Student: The target is a helix-turn-helix domain-containing protein from Sphingomonadales.

Target sequence: MPPRSGHPLHEANLPEPISMRINDACRFTGISRSTLYLLIASGDIEIIKLGASTLVVTESLRRFVNEKRRRAS

Starting antibody Fv, numbered sequentially along each chain: VH: EVQLQQSGVELVRAGSSVKMSCKASGYTFTDYLMNWVKQRPGQGLEWIGYNNPRRGFIAYNEKFKGKTTLTVDKSSSTAYMQLRSLTSEDSAVYFCARSLIPDRGLAMDYWGQGTTLTVSS VL: DIQMTQIPSSLSASLGDRVSISCRASQDLYSIVNWYQQKPDGTIKLLIYFASKLASGVPSRFSGSGSGTDYSLTISNLEQEDIATYFCQQVLLQPWTFGGGTKLEIK

Structure prediction before any mutation:
Amino acid sequence: MPPRSGHPLHEANLPEPISMRINDACRFTGISRSTLYLLIASGDIEIIKLGASTLVVTESLRRFVNEKRRRAS
Amino acid sequence: EVQLQQSGVELVRAGSSVKMSCKASGYTFTDYLMNWVKQRPGQGLEWIGYNNPRRGFIAYNEKFKGKTTLTVDKSSSTAYMQLRSLTSEDSAVYFCARSLIPDRGLAMDYWGQGTTLTVSS
Amino acid sequence: DIQMTQIPSSLSASLGDRVSISCRASQDLYSIVNWYQQKPDGTIKLLIYFASKLASGVPSRFSGSGSGTDYSLTISNLEQEDIATYFCQQVLLQPWTFGGGTKLEIK
């Protein structure tokens, strides 16, 4: 849940969002927008449709990144 | 080398079911999606769906969801497509095709030779 | 569903010609477009992935370009072996869709 306007929180203390918009997911992971769409299309990254909005499930991003780390080591 | 070997020609009666196969070799089966694509005579290509064998996930084109069942057998590196309640509209060539990884656009880089299905009344 | 409008539906050209095939999407595809060749015997191969990247083993006379909703496949220096039907494909949103195809003939 983002903080309210005009009541800023220290970034280090903010809880990790449960889900995020596509642009935020790109920034969070360093994955390009096109690649992120393809990961969604393949079922490797999980989304939620909320009306016209697409939200990326944070845990699926972490799972994907962690799987890549394990295979690389 | 990557190969996708599809099962042979099918001639079946309307109202029945058929199950066709696509045996993969030359790569790690679970690393790539396996797609199915329909082509009616003289017509274009129509995506049916895929299996993601690594995730155990299946995606269907909604148009085919009640018509088809997509399965895989990881131990034999084989994908299957079952078509049910066959009509003449199901007469077509059916291809399997693997998708490349997401970084390569999920492009279908290897295709099977196609299985021709003819549905008789 | 994302509609893929492919133009022309058929095309007749001479050996050595340069031809282009257009594919227009009903929405922005972010270059998530692939191109395929189907030979007269029915075999299909990948030509271009990610709008402009040449697939392995494909001659450099094939090229892809475009962005947004408009994409094209260009074949330079047309050869007899290029007689085929060509299809674009989007994989941005399910159901994944192909263009209607372009049948290329050599006159």
């Amino acid at each position: 849940m983002p903080p309210r306007s005009g009541h800023p929180l220290h970034e280090a203390n903010l809880p990790e969002p449960i889900s995020m918009r596509i642009n935020d997911a790109c920034r969070f992971t360093g994955i390009s927008r096109s690649t992120l769409y393809l990961l969604i299309a393949s079922g490797d990254i999980e989304i939620i449709k909320l009306g016209a909005s697409t939200l990326v499930v944070t845990e699926s991003l972490r799972r994907f990144v962690n799987e890549k780390r394990r295979r690389a080591s | 080398e990557v190969q996708l070997q599809q099962s042979g020609v099918e001639l079946v009666r309307a109202g029945s079911s058929v199950k066709m196969s696509c045996k993969a070799s030359g790569y790690t089966f679970t690393d790539y999606l396996m797609n199915w694509v329909k082509q009616r005579p003289g017509q274009g290509l129509e995506w049916i769906g895929y299996n993601n064998p690594r995730r155990g996930f299946i995606a269907y084109n909604e148009k085919f969801k009640g018509k088809t069942t997509l399965t895989v057998d990881k131990s034999s590196s084989t994908a299957y497509m079952q078509l049910r309640s066959l009509t003449s509209e199901d007469s077509a060539v059916y291809f399997c095709a693997r998708s490349l990884i997401p970084d390569r656009g999920l492009a279908m880089d290897y295709w099977g030779q196609g299985t021709t299905l003819t549905v008789s009344s | 569903d994302i509609q893929m409008t492919q133009i022309p539906s058929s095309l007749s050209a001479s050996l050595g010609d340069r031809v282009s095939i257009s594919c227009r999407a009903s929405q922005d595809l972010y270059s998530i477009v692939n191109w395929y060749q189907q030979k007269p015997d029915g075999t299909i191969k990948l030509l271009i992935y990610f709008a402009s990247k040449l697939a392995s083993g494909v001659p450099s006379r094939f090229s892809g370009s475009g962005s947004g909703t408009d994409y094209s496949l260009t074949i330079s220096n047309l050869e007899q072996e290029d007689i085929a039907t060509y299809f674009c494909q989007q994989v941005l949103l399910q159901p994944w869709t192909f263009g209607g195809g372009t049948k290329l003939e050599i006159k």

Tutor: All structures and binding effects here are computed, and would need experiments to confirm them.

Student: What do heavy F57Y and D103E do?

Tutor: They are expected to help, and both enter the parent sequence. Either ring at heavy 57 rests against target G43. Heavy D103 only grazes target T35, whereas the longer glutamate forms a salt bridge with target K68. That may explain the gain, though neither mutation is tested alone.

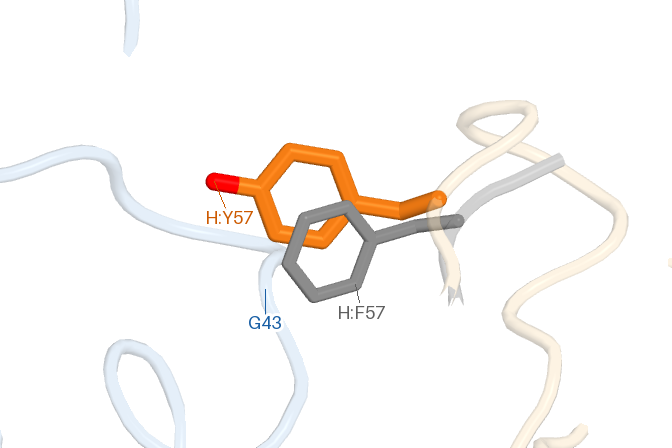
Heavy F57Y beside target G43, with the old side chain gray, the new one orange and the target blue. The close-ups each come from a single predicted structure, whose polar contacts are dashed; a bond that most other predictions lack is treated as absent in the text.

Student: How about heavy D31L with Y50I?

Tutor: Predicted affinity is about unchanged, so the parent sequence stays. Heavy 31 loses its salt bridge to target R71, and heavy 50 loses hydrogen bonds to the backbone of target A41, S42 and G43. Heavy Y57 gains contact with target S42, but the contacts don't really explain why these losses cost so little.

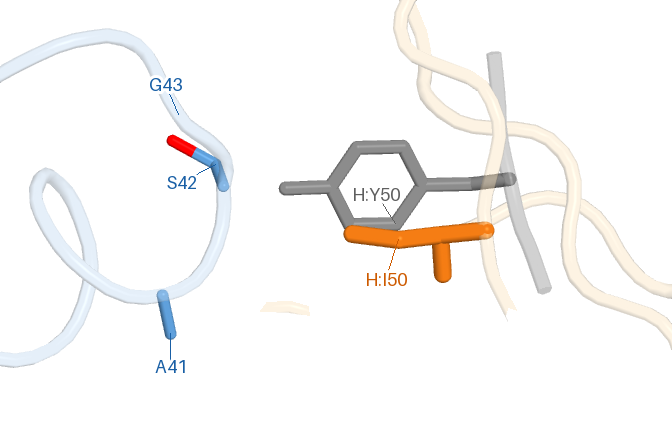
Heavy Y50I with target A41, S42 and G43.

Student: And heavy D31F with L106W?

Tutor: Predicted affinity decreases sharply. In the parent sequence, heavy D31 pairs with target R71, and heavy L106 nestles against target L38, A41 and S42. Tryptophan may be too bulky there, but neither new side chain can be placed reliably.

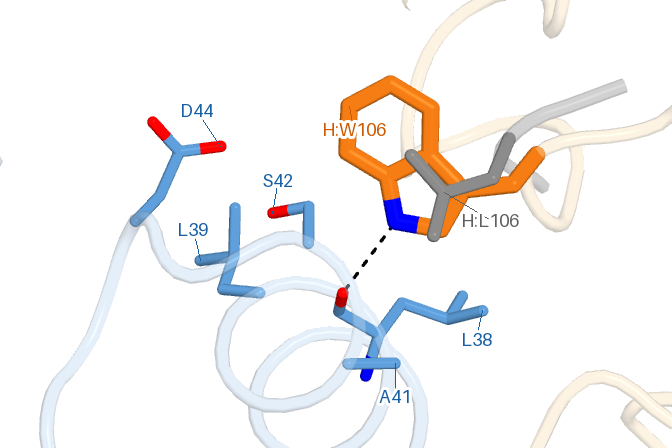
Heavy L106W with target L38, A41, S42 and their neighbors.

Student: What happens with heavy R55S and light L92F?

Tutor: This step is expected to hurt badly. Heavy R55 forms salt bridges with target D44 and E67, which serine cannot make, while light L92 lies against target Y37. The mutant's geometry is uncertain, so the lost charge is only a plausible cause.

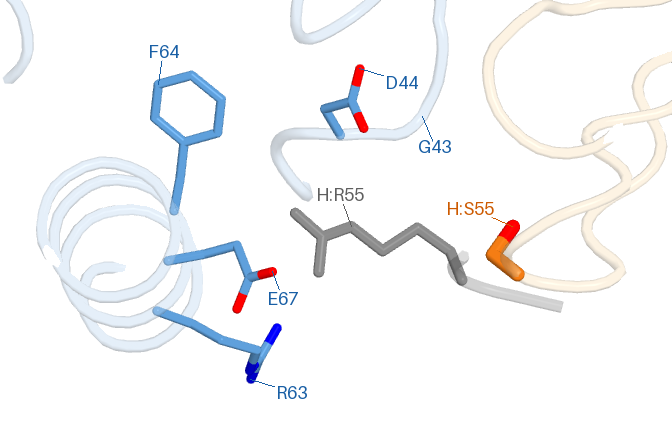
Heavy R55S near target D44, R63 and E67.

Student: What about light Y30W and I32S?

Tutor: They score below the parent sequence. Light Y30 only brushes target S34, but light I32 covers target S34 and L38. A small, polar serine probably gives up that hydrophobic cover, although there is no dependable placement for either new residue.

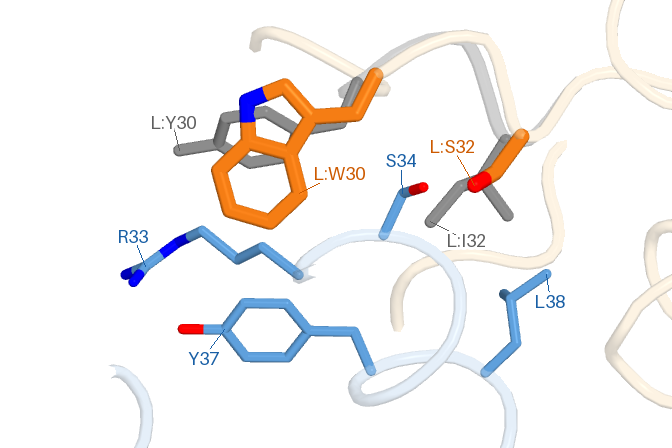
Light Y30W and I32S with target R33, S34, Y37 and L38.

Student: Suppose the mutations are heavy L33R and P102W?

Tutor: They are predicted to destabilize the complex greatly. Heavy L33 normally meets target S42, and heavy P102 sits on the helical target residues L38 and L39. Both replacements are larger and might crowd the interface, but their modelled positions are too uncertain to tell.

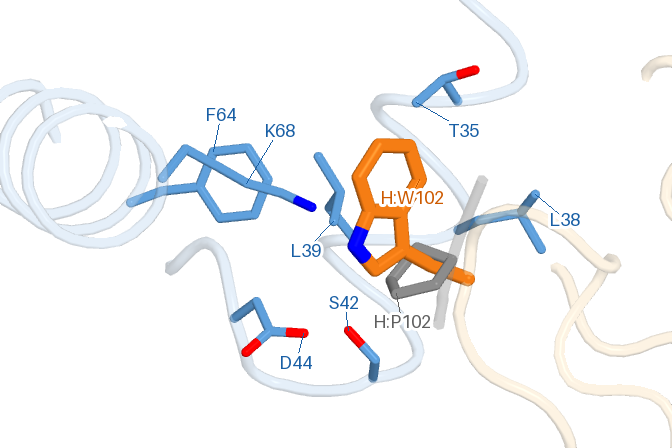
Heavy P102W with target L38, L39 and surrounding residues.

Student: How do light Y30L and W96F fare?

Tutor: Predicted affinity increases substantially, and this becomes the parent sequence. Where tyrosine skimmed target S34, light L30 fits against target R33, S34 and Y37. Light F96 keeps the contact with target A41 using a smaller ring. Leucine seems to suit this helix face, though either mutation could contribute.

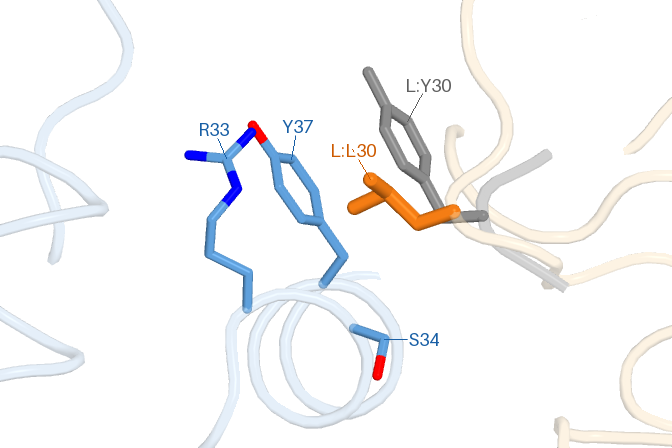
Light Y30L beside target R33, S34 and Y37.

Student: What comes of heavy L33G with G105I?

Tutor: The pair is predicted to be very harmful. Heavy I105 makes fuller contact with target L38 than glycine did, but heavy G33 loses the leucine's contact with target S42. Heavy Y50 also loses its hydrogen bonds to the backbone of target A41 and S42, while heavy Y57 now touches S42. Perhaps the mutations disturb how neighboring residues sit.

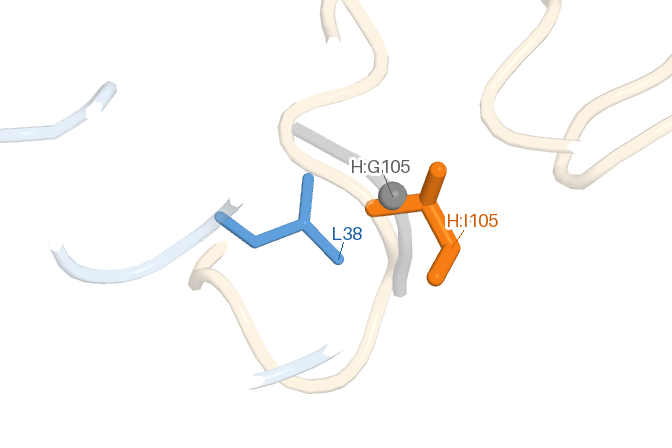
Heavy G105I beside target L38.

Student: And heavy R55H together with light L30E?

Tutor: That scores far below the parent sequence. Histidine loses the arginine's salt bridges to target D44 and E67. Light E30 gains one with target R33, but gives up leucine's packing along target R33, S34 and Y37. The new charge pair apparently cannot repay those losses.

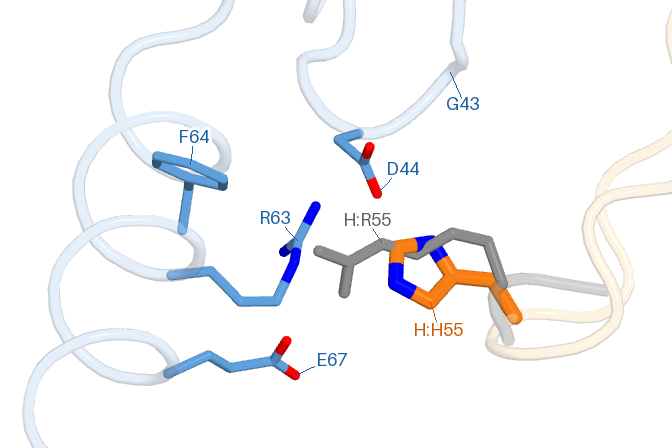
Heavy R55H with target G43, D44 and E67.

Student: What is the effect of heavy G56D and light Q94H?

Tutor: They are predicted to stabilize the complex, and both join the parent sequence. Light H94 keeps glutamine's hydrogen bond to the backbone of target A41 and adds packing against that residue. Heavy 56 has no lasting target contact before or after. The histidine offers the visible explanation, but an indirect effect of the aspartate remains possible.

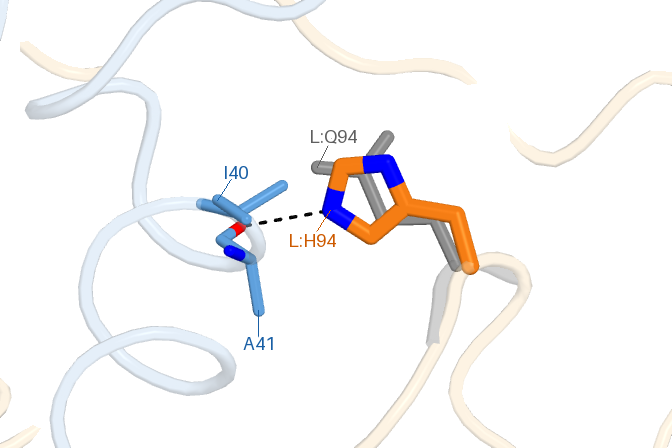
Light Q94H with target I40 and A41.

Student: How about heavy Y32H and P102V?

Tutor: They are predicted to be harmless, with no gain, so neither is kept. Heavy 32 makes no steady target contact either way. Valine covers target L38 and L39 as proline does, although the salt bridge from heavy E103 to target K68 disappears.

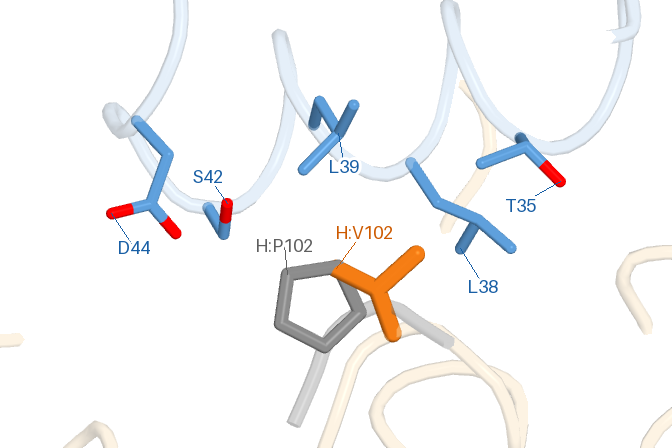
Heavy P102V with target L38, L39 and nearby residues.

Student: What if heavy P102V comes with light L93M instead?

Tutor: That scores level with the parent sequence, which stays. Valine again preserves the packing, and light M93 loses leucine's contact with target Y37. The bridge to target K68 vanishes here too, which cautions against crediting it alone for the first step's gain.

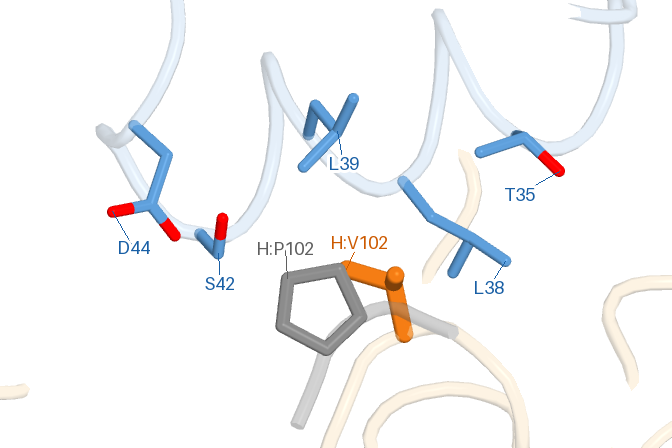
Heavy P102V among target T35, L38, L39, S42 and D44.

Student: What do heavy Y50D and P102I do?

Tutor: Predicted affinity decreases steeply. Heavy I102 still covers target L38 and L39, but heavy D50 loses all of tyrosine's contacts with target A41, S42 and G43. Heavy Y57 picks up target S42, and the bridge to target K68 goes. Since isoleucine at heavy 50 is tolerated, lost hydrogen bonds seem an insufficient explanation. Burying a charge there may be costly, or heavy I102 may be too large.

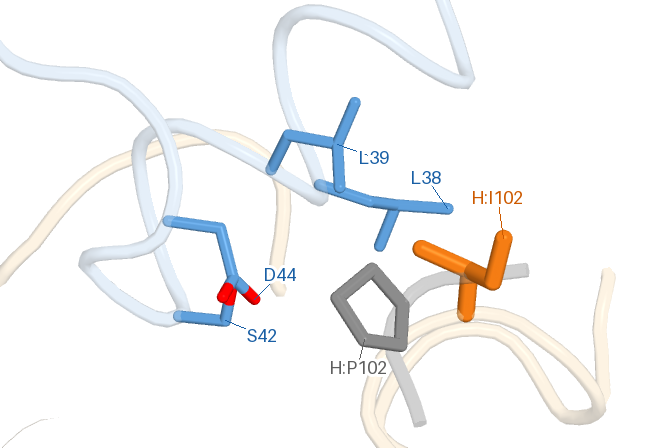
Heavy P102I with target L38, L39, S42 and D44.

Student: And heavy Y50Q with light F96M?

Tutor: This step is expected to hurt. Of tyrosine's contacts, glutamine retains only hydrogen bonding to the backbone of target A41, and methionine loses phenylalanine's packing on that alanine. New contacts, heavy Y57 with target S42 and light V91 with target L38, don't appear to compensate. Reduced hydrophobic cover around target A41 is a possible cause.

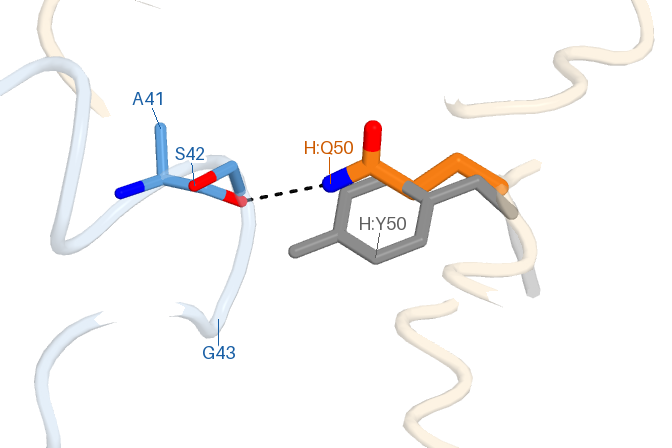
Heavy Y50Q beside target A41, S42 and G43.

Student: What about heavy R55F and E103K?

Tutor: They are predicted to be harmful. Phenylalanine still leans on target D44 but cannot form salt bridges with D44 or E67. Heavy K103 loses the pairing with target K68 and now shares its charge. Heavy N52 gains a hydrogen bond to target D44, and heavy R54 a salt bridge to target E67, seemingly without restoring the balance.

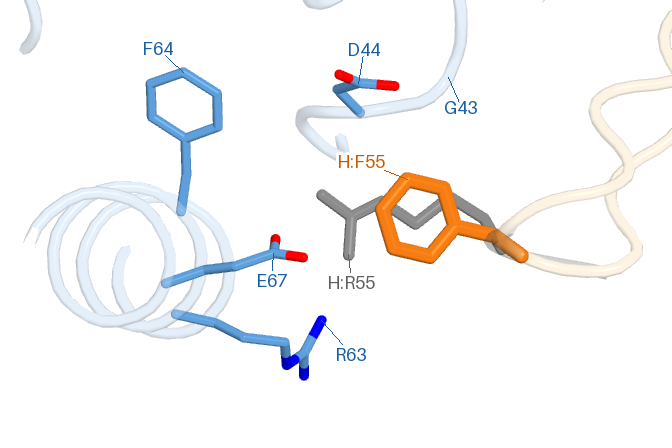
Heavy R55F near target D44, R63 and E67.

Student: Which design comes out best overall?

Tutor: The one carrying heavy G56D, F57Y and D103E with light Y30L, Q94H and W96F. Its predicted affinity is far above the starting design's, with moderate confidence in the modelled interface.

Its sequence: VH: EVQLQQSGVELVRAGSSVKMSCKASGYTFTDYLMNWVKQRPGQGLEWIGYNNPRRDYIAYNEKFKGKTTLTVDKSSSTAYMQLRSLTSEDSAVYFCARSLIPERGLAMDYWGQGTTLTVSS VL: DIQMTQIPSSLSASLGDRVSISCRASQDLLSIVNWYQQKPDGTIKLLIYFASKLASGVPSRFSGSGSGTDYSLTISNLEQEDIATYFCQQVLLHPFTFGGGTKLEIK

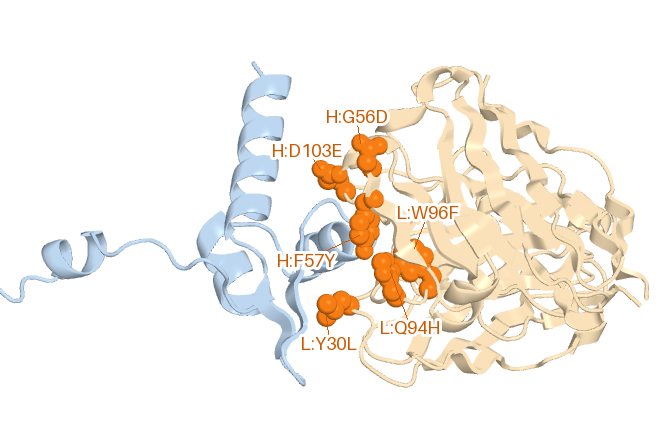
The whole final complex, with the target pale blue, the binder pale orange and side chains that differ from the start as orange spheres.

Student: So what does this target want from a binder?

Tutor: The predictions favor closely fitting, mostly hydrophobic cover along the target helix from S34 to S42. Light L30, I32, F50 and L92 and heavy L33 and L106 supply it, along with a compact proline or valine at heavy 102. Around target A41, they favor phenylalanine at light 96 and a residue at light 94 that both packs and hydrogen bonds, as histidine does. Heavy Y50 and N52 hydrogen bond to the backbone at the helix's end, though isoleucine appears tolerable at heavy 50, and heavy Y57 covers target G43.

For charge, they favor arginine at heavy 55, facing target D44 and E67. Glutamate at heavy 103 complements target K68, although that bridge seems dispensable.

Because the mutations come in pairs, individual warnings are tentative. The predictions argue against tryptophan at heavy 102 or 106, glycine or arginine at heavy 33, aspartate or glutamine at heavy 50, small polar or charged replacements for light L30 and I32, and giving up heavy R55.